Scientist: The target is a cell wall hydrolase, possibly a single domain of it: MSLLKGWLSERSKMVSQAVCLAMIMWGEARGEGTQGMIATAYTAVHRSEHYYFPKDVCQVMKQPGQYNFMQHKLPTTDEIKPLIPIAEMILKKKIQDPTKGAMYFHEKSIKPSWARNKPVKIAIGNHIFY

The starting minibinder is: MSKEEEEEKAEDAAEFLFEIDDPDLLAFMAYIHVVFLDVDLEELLKAIEKVYKERKLNENKKKLIEKLIKALKEAKEKGLKGKEFYKFVKKELN

Folding the sequences together gives this model.
């Protein structure tokens, strides 16, 4: 197997993950400001690094029932293009993780049953991270 | 972007897409590359067809890639954009 072909496939994998991460930022936190969007993006990154989840952010995003925007409204190119550079920086760990390693979140106004016995890691904007 | 850069981007995308065996994921990643990463659909088709001819594929993979090539050609002919491109390709691969 050629090193060049392996490298080209890995480049497309990286840039496609940045798009998916930008979609998560848009779909889950577009009204929360930059810090809120970075926080929700990091939960997806942490999942992709965890043994029980798919190792690719796009596959994490496509998991059934995990990201409601996937069933309701996909973003346009214009809506997420500005987020892609930020998503790339997150994937490269060039932006500090504000969530203390969180893998879960929900809006403060909601009390989901799965959160009942989980210790809160941090609250950022209108979201609580676990 | 130069024409050579467009061709290289399409080749990168084709090599990446060839590694995907799941039809739903394949349709979604094609959508990501064409719509959000601005991979030219004509160049992508050329690149996919080239890899298809050069590789020895098992029958299941062969059928999946043939469906992809057909779906991308039809999407191009119909001028499908954005999420309509995705919905069409997803339907054709499943």
């Amino acid at each position: 197997m050629s090193l060049l072909k392996g490298w080209l496939s890995e480049r497309s994998k990286m840039v496609s993950q940045a798009v998916c991460l930008a979609m998560i930022m848009w779909g889950e936190a577009r009204g929360e400001g930059t810090q809120g969007m970075i926080a929700t993006a990091y939960t997806a990154v942490h999942r992709s690094e965890h043994y029980y989840f798919p190792k690719d952010v796009c596959q994490v995003m496509k998991q059934p029932g995990q990201y409601n925007f996937m069933q309701h409204k996909l973003p346009t190119t214009d809506e997420i293009k500005p987020l892609i550079p930020i998503a790339e920086m997150i994937l490269k760990k060039k932006i500090q993780d504000p969530t203390k390693g969180a893998m879960y979140f929900h809006e403060k106004s909601i009390k989901p049953s799965w959160a009942r016995n989980k210790p809160v890691k941090i609250a950022i904007g209108n979201h609580i991270f676990y | 972007m130069s024409k050579e850069e467009e061709e290289e981007k399409a080749e990168d995308a084709a090599e990446f897409l060839f590694e995907i065996d799941d039809p739903d994921l394949l349709a979604f990643m094609a959508y990501i590359h064409v719509v959000f990463l601005d991979v030219d659909l004509e160049e992508l088709l050329k690149a996919i067809e080239k890899v298809y001819k050069e590789r020895k594929l098992n029958e299941n993979k062969k059928k999946l890639i043939e469906k992809l090539i057909k779906a991308l050609k039809e999407a191009k002919e119909k001028g499908l954009k954005g999420k309509e491109f995705y919905k069409f390709v997803k339907k054709e691969l499943n």

Colleague: All structures and binding outcomes here are predictions from modeled complexes, not measurements.

Scientist: The first candidate changes the binder's D to K at position 12 and I to V at 32. What happens?

Colleague: D12 touches the target's L8, salt-bridges to R11 and has a backbone hydrogen bond with S12. I32 rests against target S16, V19 and M23. The candidate is predicted to bind worse, with no reliable placement. Lysine may repel R11, and valine may leave a gap.

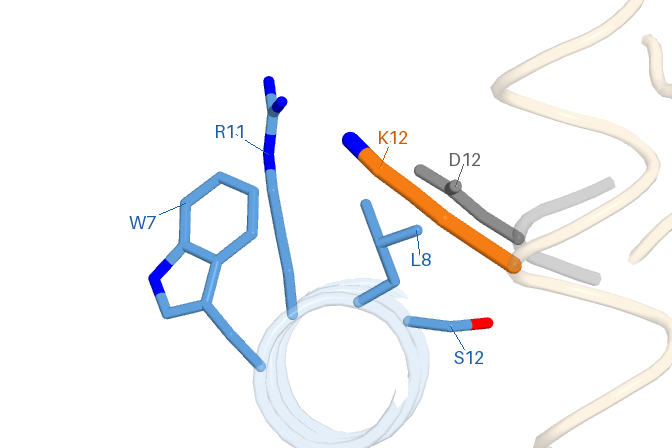
D to K at position 12 beside target L8, R11 and S12, with the old side chain gray, the new one orange and target residues blue. The close-ups each come from a single predicted structure, whose polar contacts are dashed; only those that persist from model to model count as bonds in the text.

Scientist: What about E to I at position 6 and F to Y at 36?

Colleague: E6 has no steady contact, while F36 nestles among target V19, M23, T77 and I80. Predicted affinity falls sharply. The model finds no dependable arrangement, leaving the cause unclear.

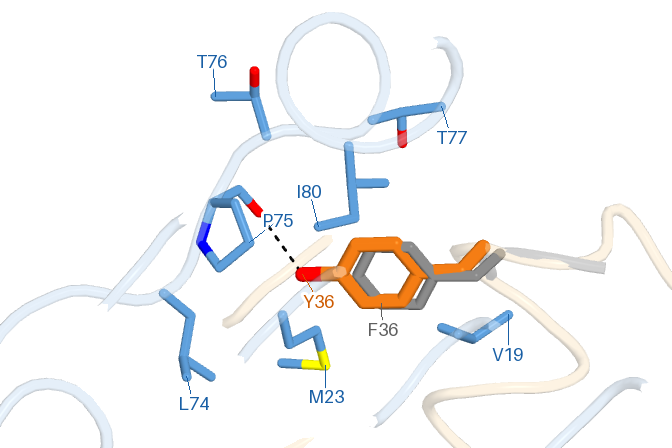
F to Y at position 36, near target V19, M23, T77 and I80.

Scientist: And D to K at position 12, L to E at 25, I to A at 32 and E to K at 74?

Colleague: Binder L25 leans on target Q59, E74 has no stable partner, and D12 and I32 sit as before. The combination is predicted to be very harmful, and its position is uncertain. Again, reversed charge and lost hydrophobic bulk are plausible causes.

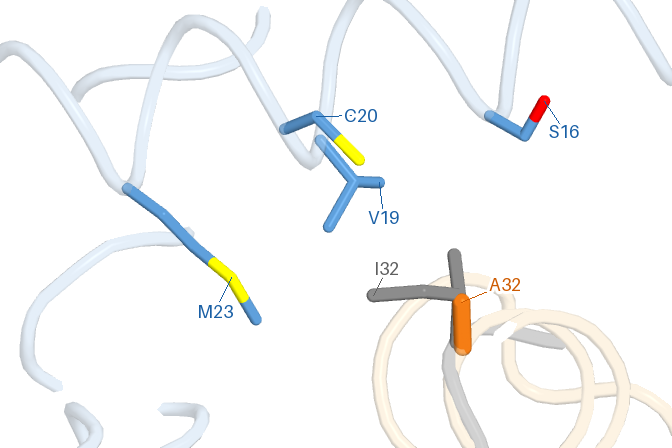
I to A at position 32, overlaid on the parent's pose, with target S16, V19 and M23.

Scientist: Suppose L to E at position 25 comes with D to S at 38?

Colleague: L25 meets target Q59, and D38, in a binder loop, makes no lasting contact. This candidate is predicted to bind much better and becomes the parent. E25 hydrogen-bonds to Q59, whose amide plausibly suits a polar partner. S38 stays free of the target, though it could contribute indirectly.

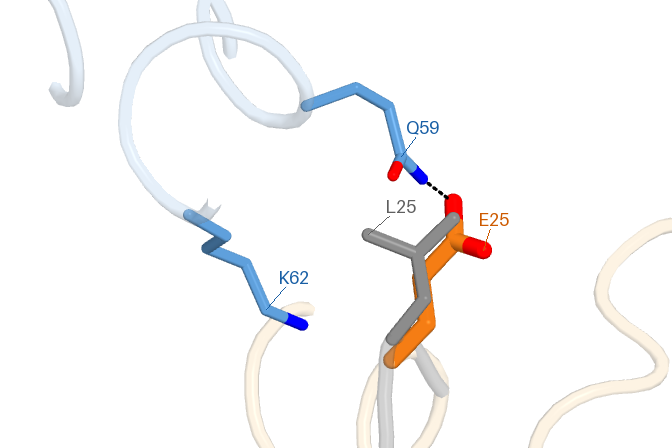
L to E at position 25, beside target Q59 and K62.

Scientist: How about H to F at position 33, F to H at 36, L to A at 37 and Y to F at 86?

Colleague: H33 grazes target S12 and S16, F36 fills its pocket, L37 covers target V15 and V19, and Y86 touches target L74. Predicted affinity drops steeply. F33 packs more closely and F86 keeps its contact. H36 hydrogen-bonds to target T77 but loses M23, while A37 hardly reaches either valine. The lost hydrophobic contact probably outweighs the gains.

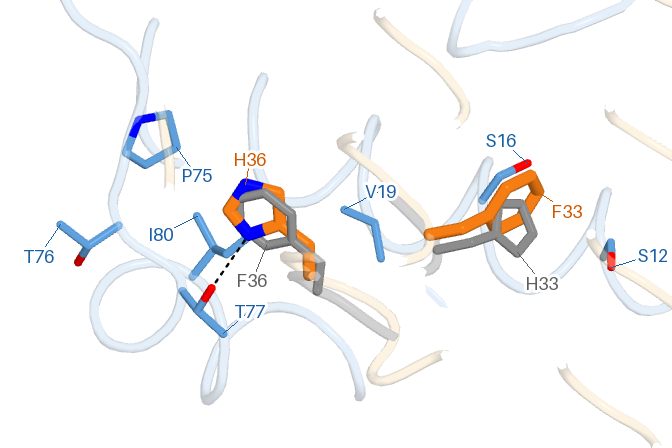
F to H at position 36 and H to F at 33, with target S12, S16, V19 and T77.

Scientist: Then D to V at position 12 and F to L at 36?

Colleague: D12 pairs with target R11, and F36 reaches target V19, M23, T76, T77 and I80. The pair is predicted to be harmful. V12 retains only L8, and L36 loses both threonines, suggesting that hydrophobicity alone cannot replace the salt bridge or the ring's reach.

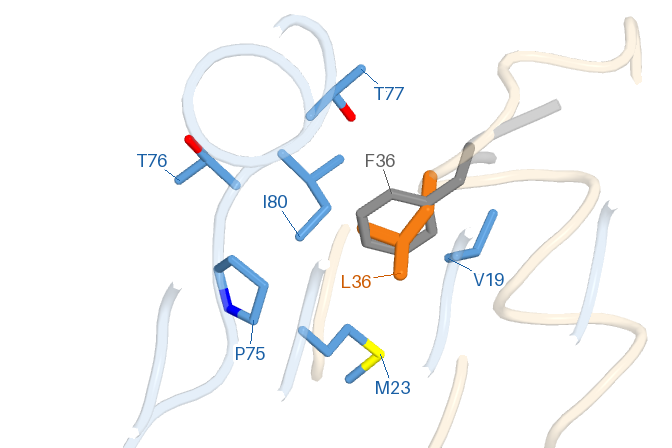
F to L at position 36, among target V19, M23, T76, T77 and I80.

Scientist: What of F to Y at position 36 with L to F at 37?

Colleague: These neighbors share target V19, with L37 also touching V15. The candidate is predicted to bind far worse and has no trustworthy placement. Enlarging both might crowd the site.

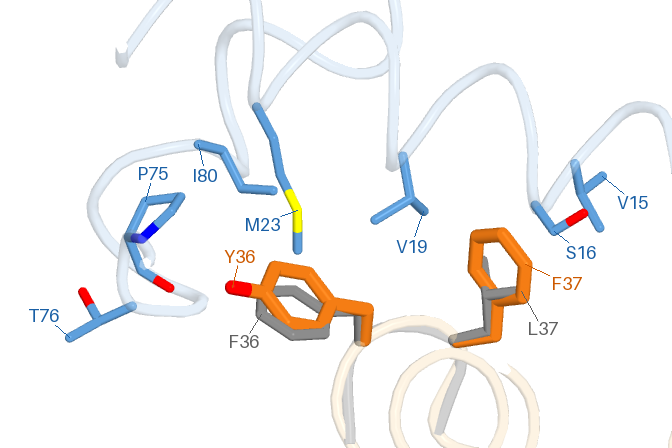
F to Y at position 36 and L to F at 37, overlaid on the parent's pose, with target V15, V19 and M23.

Scientist: And D to E at position 12, E to G at 25, F to Q at 36 and L to A at 37?

Colleague: D12 and E25 engage target R11 and Q59, while F36 and L37 cover the hydrophobic patch around V19. Predicted affinity falls a long way, with no settled arrangement. Stripping that cover is a likely cause, and glycine may also weaken the binder's second helix.

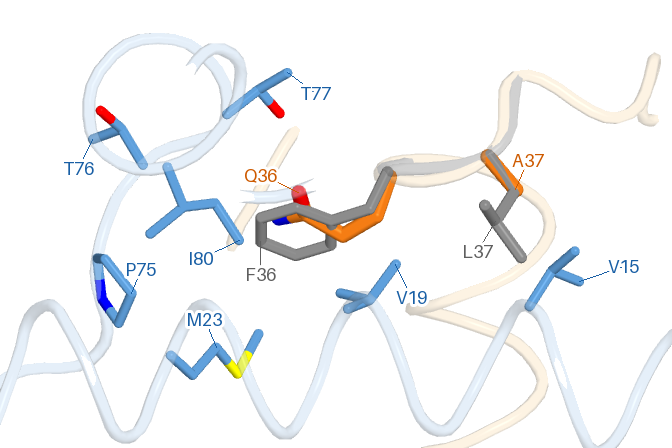
F to Q at position 36 and L to A at 37, overlaid on the parent's pose, with target V15, V19 and I80.

Scientist: What about Y to F at position 31 and F to Y at 36?

Colleague: Y31 only brushes target L74 and P75, and F36 occupies its usual pocket. Predicted affinity rises, making this the parent. F31 settles against L74. Y36 keeps most of the packing and hydrogen-bonds to P75's backbone, although binder E25 loses its hydrogen bond. Either substitution could drive the gain. The earlier losses with Y36 may therefore reflect its accompanying substitutions.

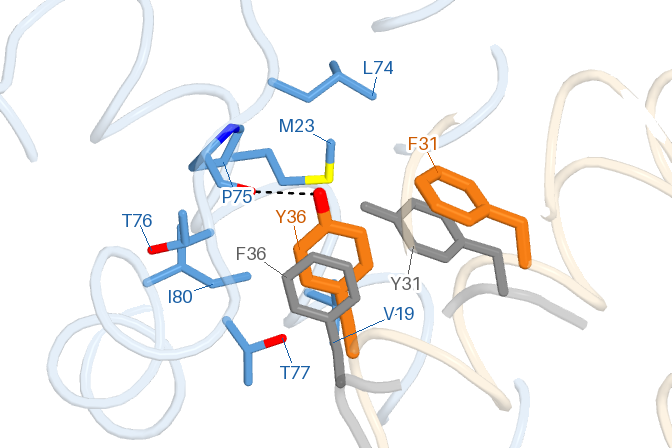
F to Y at position 36 and Y to F at 31, with target V19, M23, L74 and P75.

Scientist: How do D to E at position 24 and E to S at 84 fare?

Colleague: D24 skims target K62, and E84 has no regular partner. The pair is predicted to be harmless, with affinity about level, so the parent stays. Neither new residue holds a contact, suggesting these side chains contribute little.

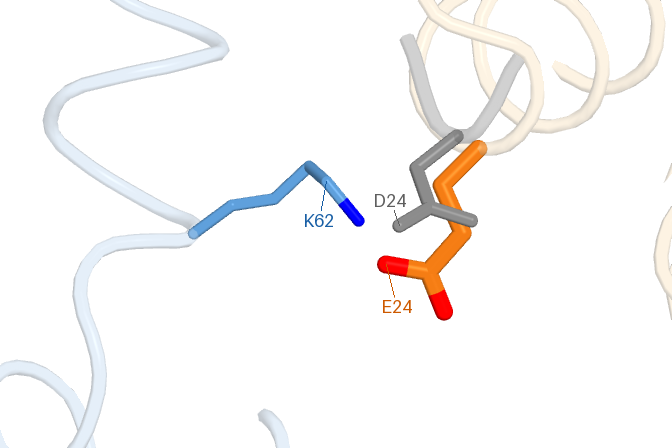
D to E at position 24, near target K62.

Scientist: And K to I at position 9, E to V at 15, L to E at 41 and Y to F at 52?

Colleague: Only E15 has a steady contact, with target K5. The set is predicted to be helpful, and all four pass into the new parent. V15 lies against target L8, a natural hydrophobic match, while binder D12 gains hydrogen bonds to the backbone of target S9 and S12. The other three remain off the interface, but the credit cannot be divided.

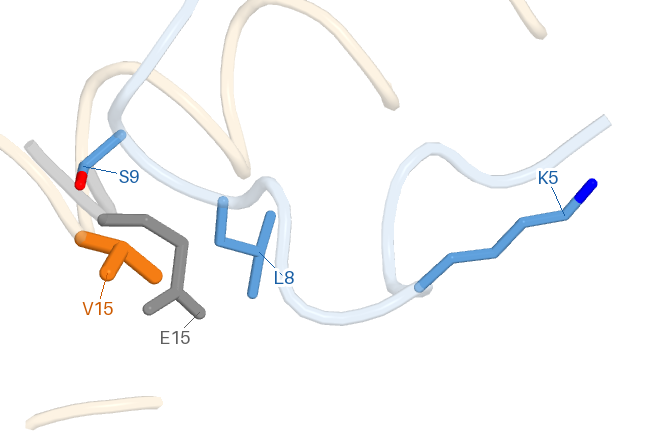
E to V at position 15, with target K5, L8 and S9.

Scientist: Take E to D at position 4, D to S at 12, F to D at 28 and Y to K at 36. What follows?

Colleague: E4 lacks a steady contact, D12 bonds to target S9 and S12, F28 lies on target M61 and K62, and Y36 fills the pocket. The candidate is predicted to bind much worse, with no reliable placement. Swapping two packed rings for charges is probably costly.

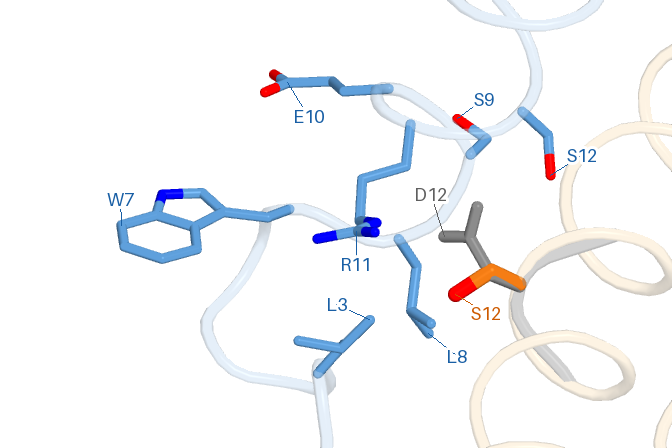
D to S at position 12, overlaid on the parent's pose, with target L8, S9 and S12.

Scientist: What about E to Q at position 4 and D to Y at 12?

Colleague: E4 is unengaged, whereas D12 holds those target serines. Predicted affinity falls markedly. Q4 remains unengaged, and Y12 keeps L8 and a backbone bond with S12 but loses the other hydrogen bonds. A bulky ring seems a poor substitute for the compact carboxylate.

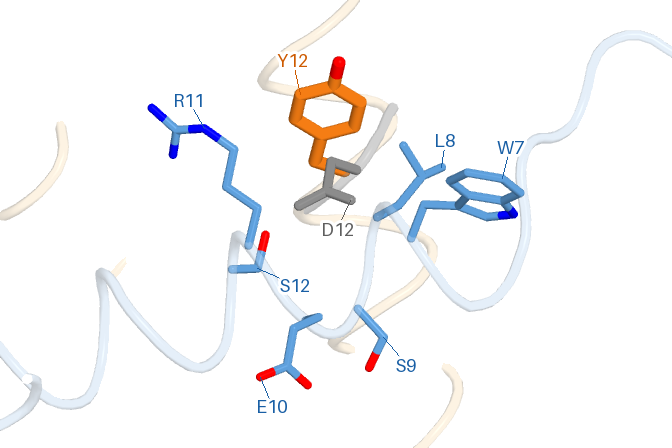
D to Y at position 12, near target L8, S9 and S12.

Scientist: And A to E at position 13, F to H at 28, H to A at 33 and L to Y at 37?

Colleague: A13 has a backbone hydrogen bond with target S12, F28 meets target M61 and K62, H33 touches target S12 and S16, and L37 covers the two valines. Together the substitutions are predicted to be very harmful. No clear arrangement emerges, though disrupted packing is plausible.

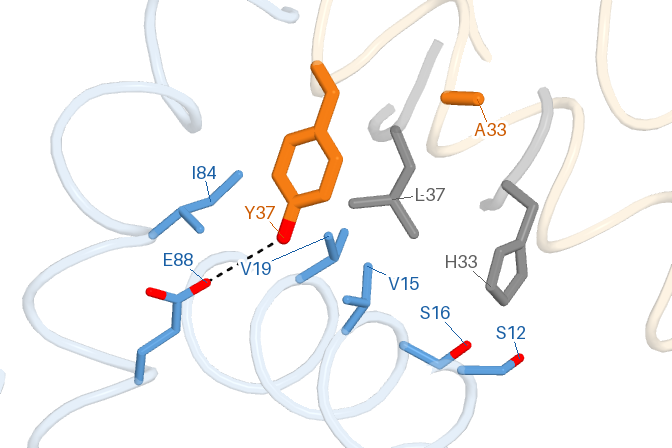
L to Y at position 37 and H to A at 33, with target S12, V15, S16 and V19.

Scientist: Suppose we take E to K at position 4, D to E at 12, F to I at 28 and L to E at 37?

Colleague: E4 is free, D12 bonds to the target serines, and F28 and L37 pack as before. Predicted affinity drops heavily, and the placement is uncertain. E37 would put charge against hydrophobic valines, and the longer E12 might miss aspartate's hydrogen bonds.

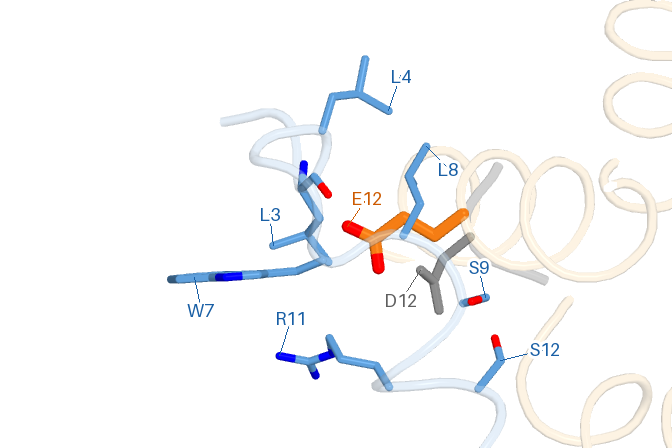
D to E at position 12, overlaid on the parent's pose, with target L8, S9 and S12.

Scientist: What about E to A at position 25 and F to T at 31?

Colleague: E25 rests on target Q59, and F31 on target L74. This candidate is predicted to bind far worse, without a dependable arrangement. Both replacements may be too short to reach those partners.

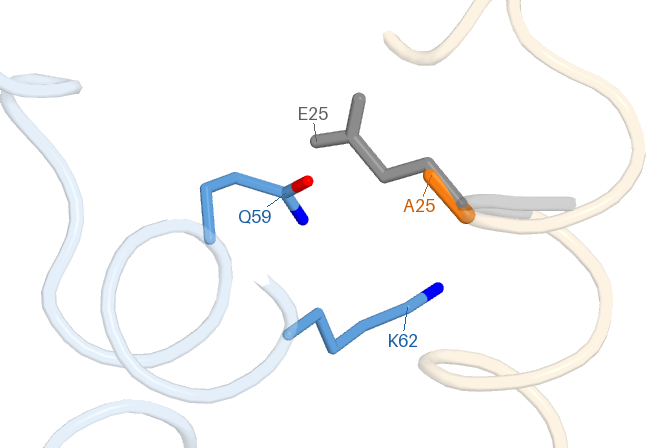
E to A at position 25, overlaid on the parent's pose, with target Q59 and K62.

Scientist: Which design comes out best?

Colleague: The current parent, carrying I9, V15, E25, F31, Y36, S38, E41 and F52. It has a confidently modeled interface and is predicted to bind far better than the start: MSKEEEEEIAEDAAVFLFEIDDPDELAFMAFIHVVYLSVDEEELLKAIEKVFKERKLNENKKKLIEKLIKALKEAKEKGLKGKEFYKFVKKELN

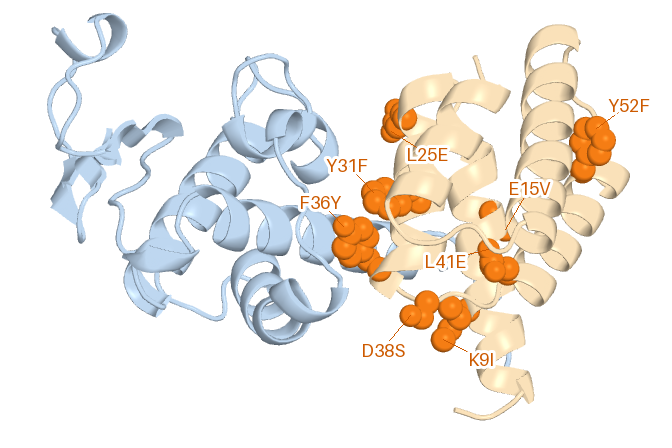
The final complex, with the target pale blue, the binder pale orange and side chains that differ from the start as orange spheres.

Scientist: So what does this target want from a binder?

Colleague: The predictions favor a largely hydrophobic face on the binder's second helix. Position 36 suits an aromatic ring against target V19, M23, T77 and I80, with tyrosine also bonding to P75's backbone. Binder I32 and L37 complete the cover around V19, while phenylalanines at 28 and 31 meet target M61 and L74. Nearby, glutamate at 25 suits target Q59. On the first helix, they favor aspartate at 12 for the target's serines and valine at 15 against L8.

Since the substitutions come in groups, these preferences are inferences. The predictions argue against replacing binder D12, shrinking 31 or 32, putting charge at 28, 36 or 37, or exchanging L37 for alanine or a bulky ring.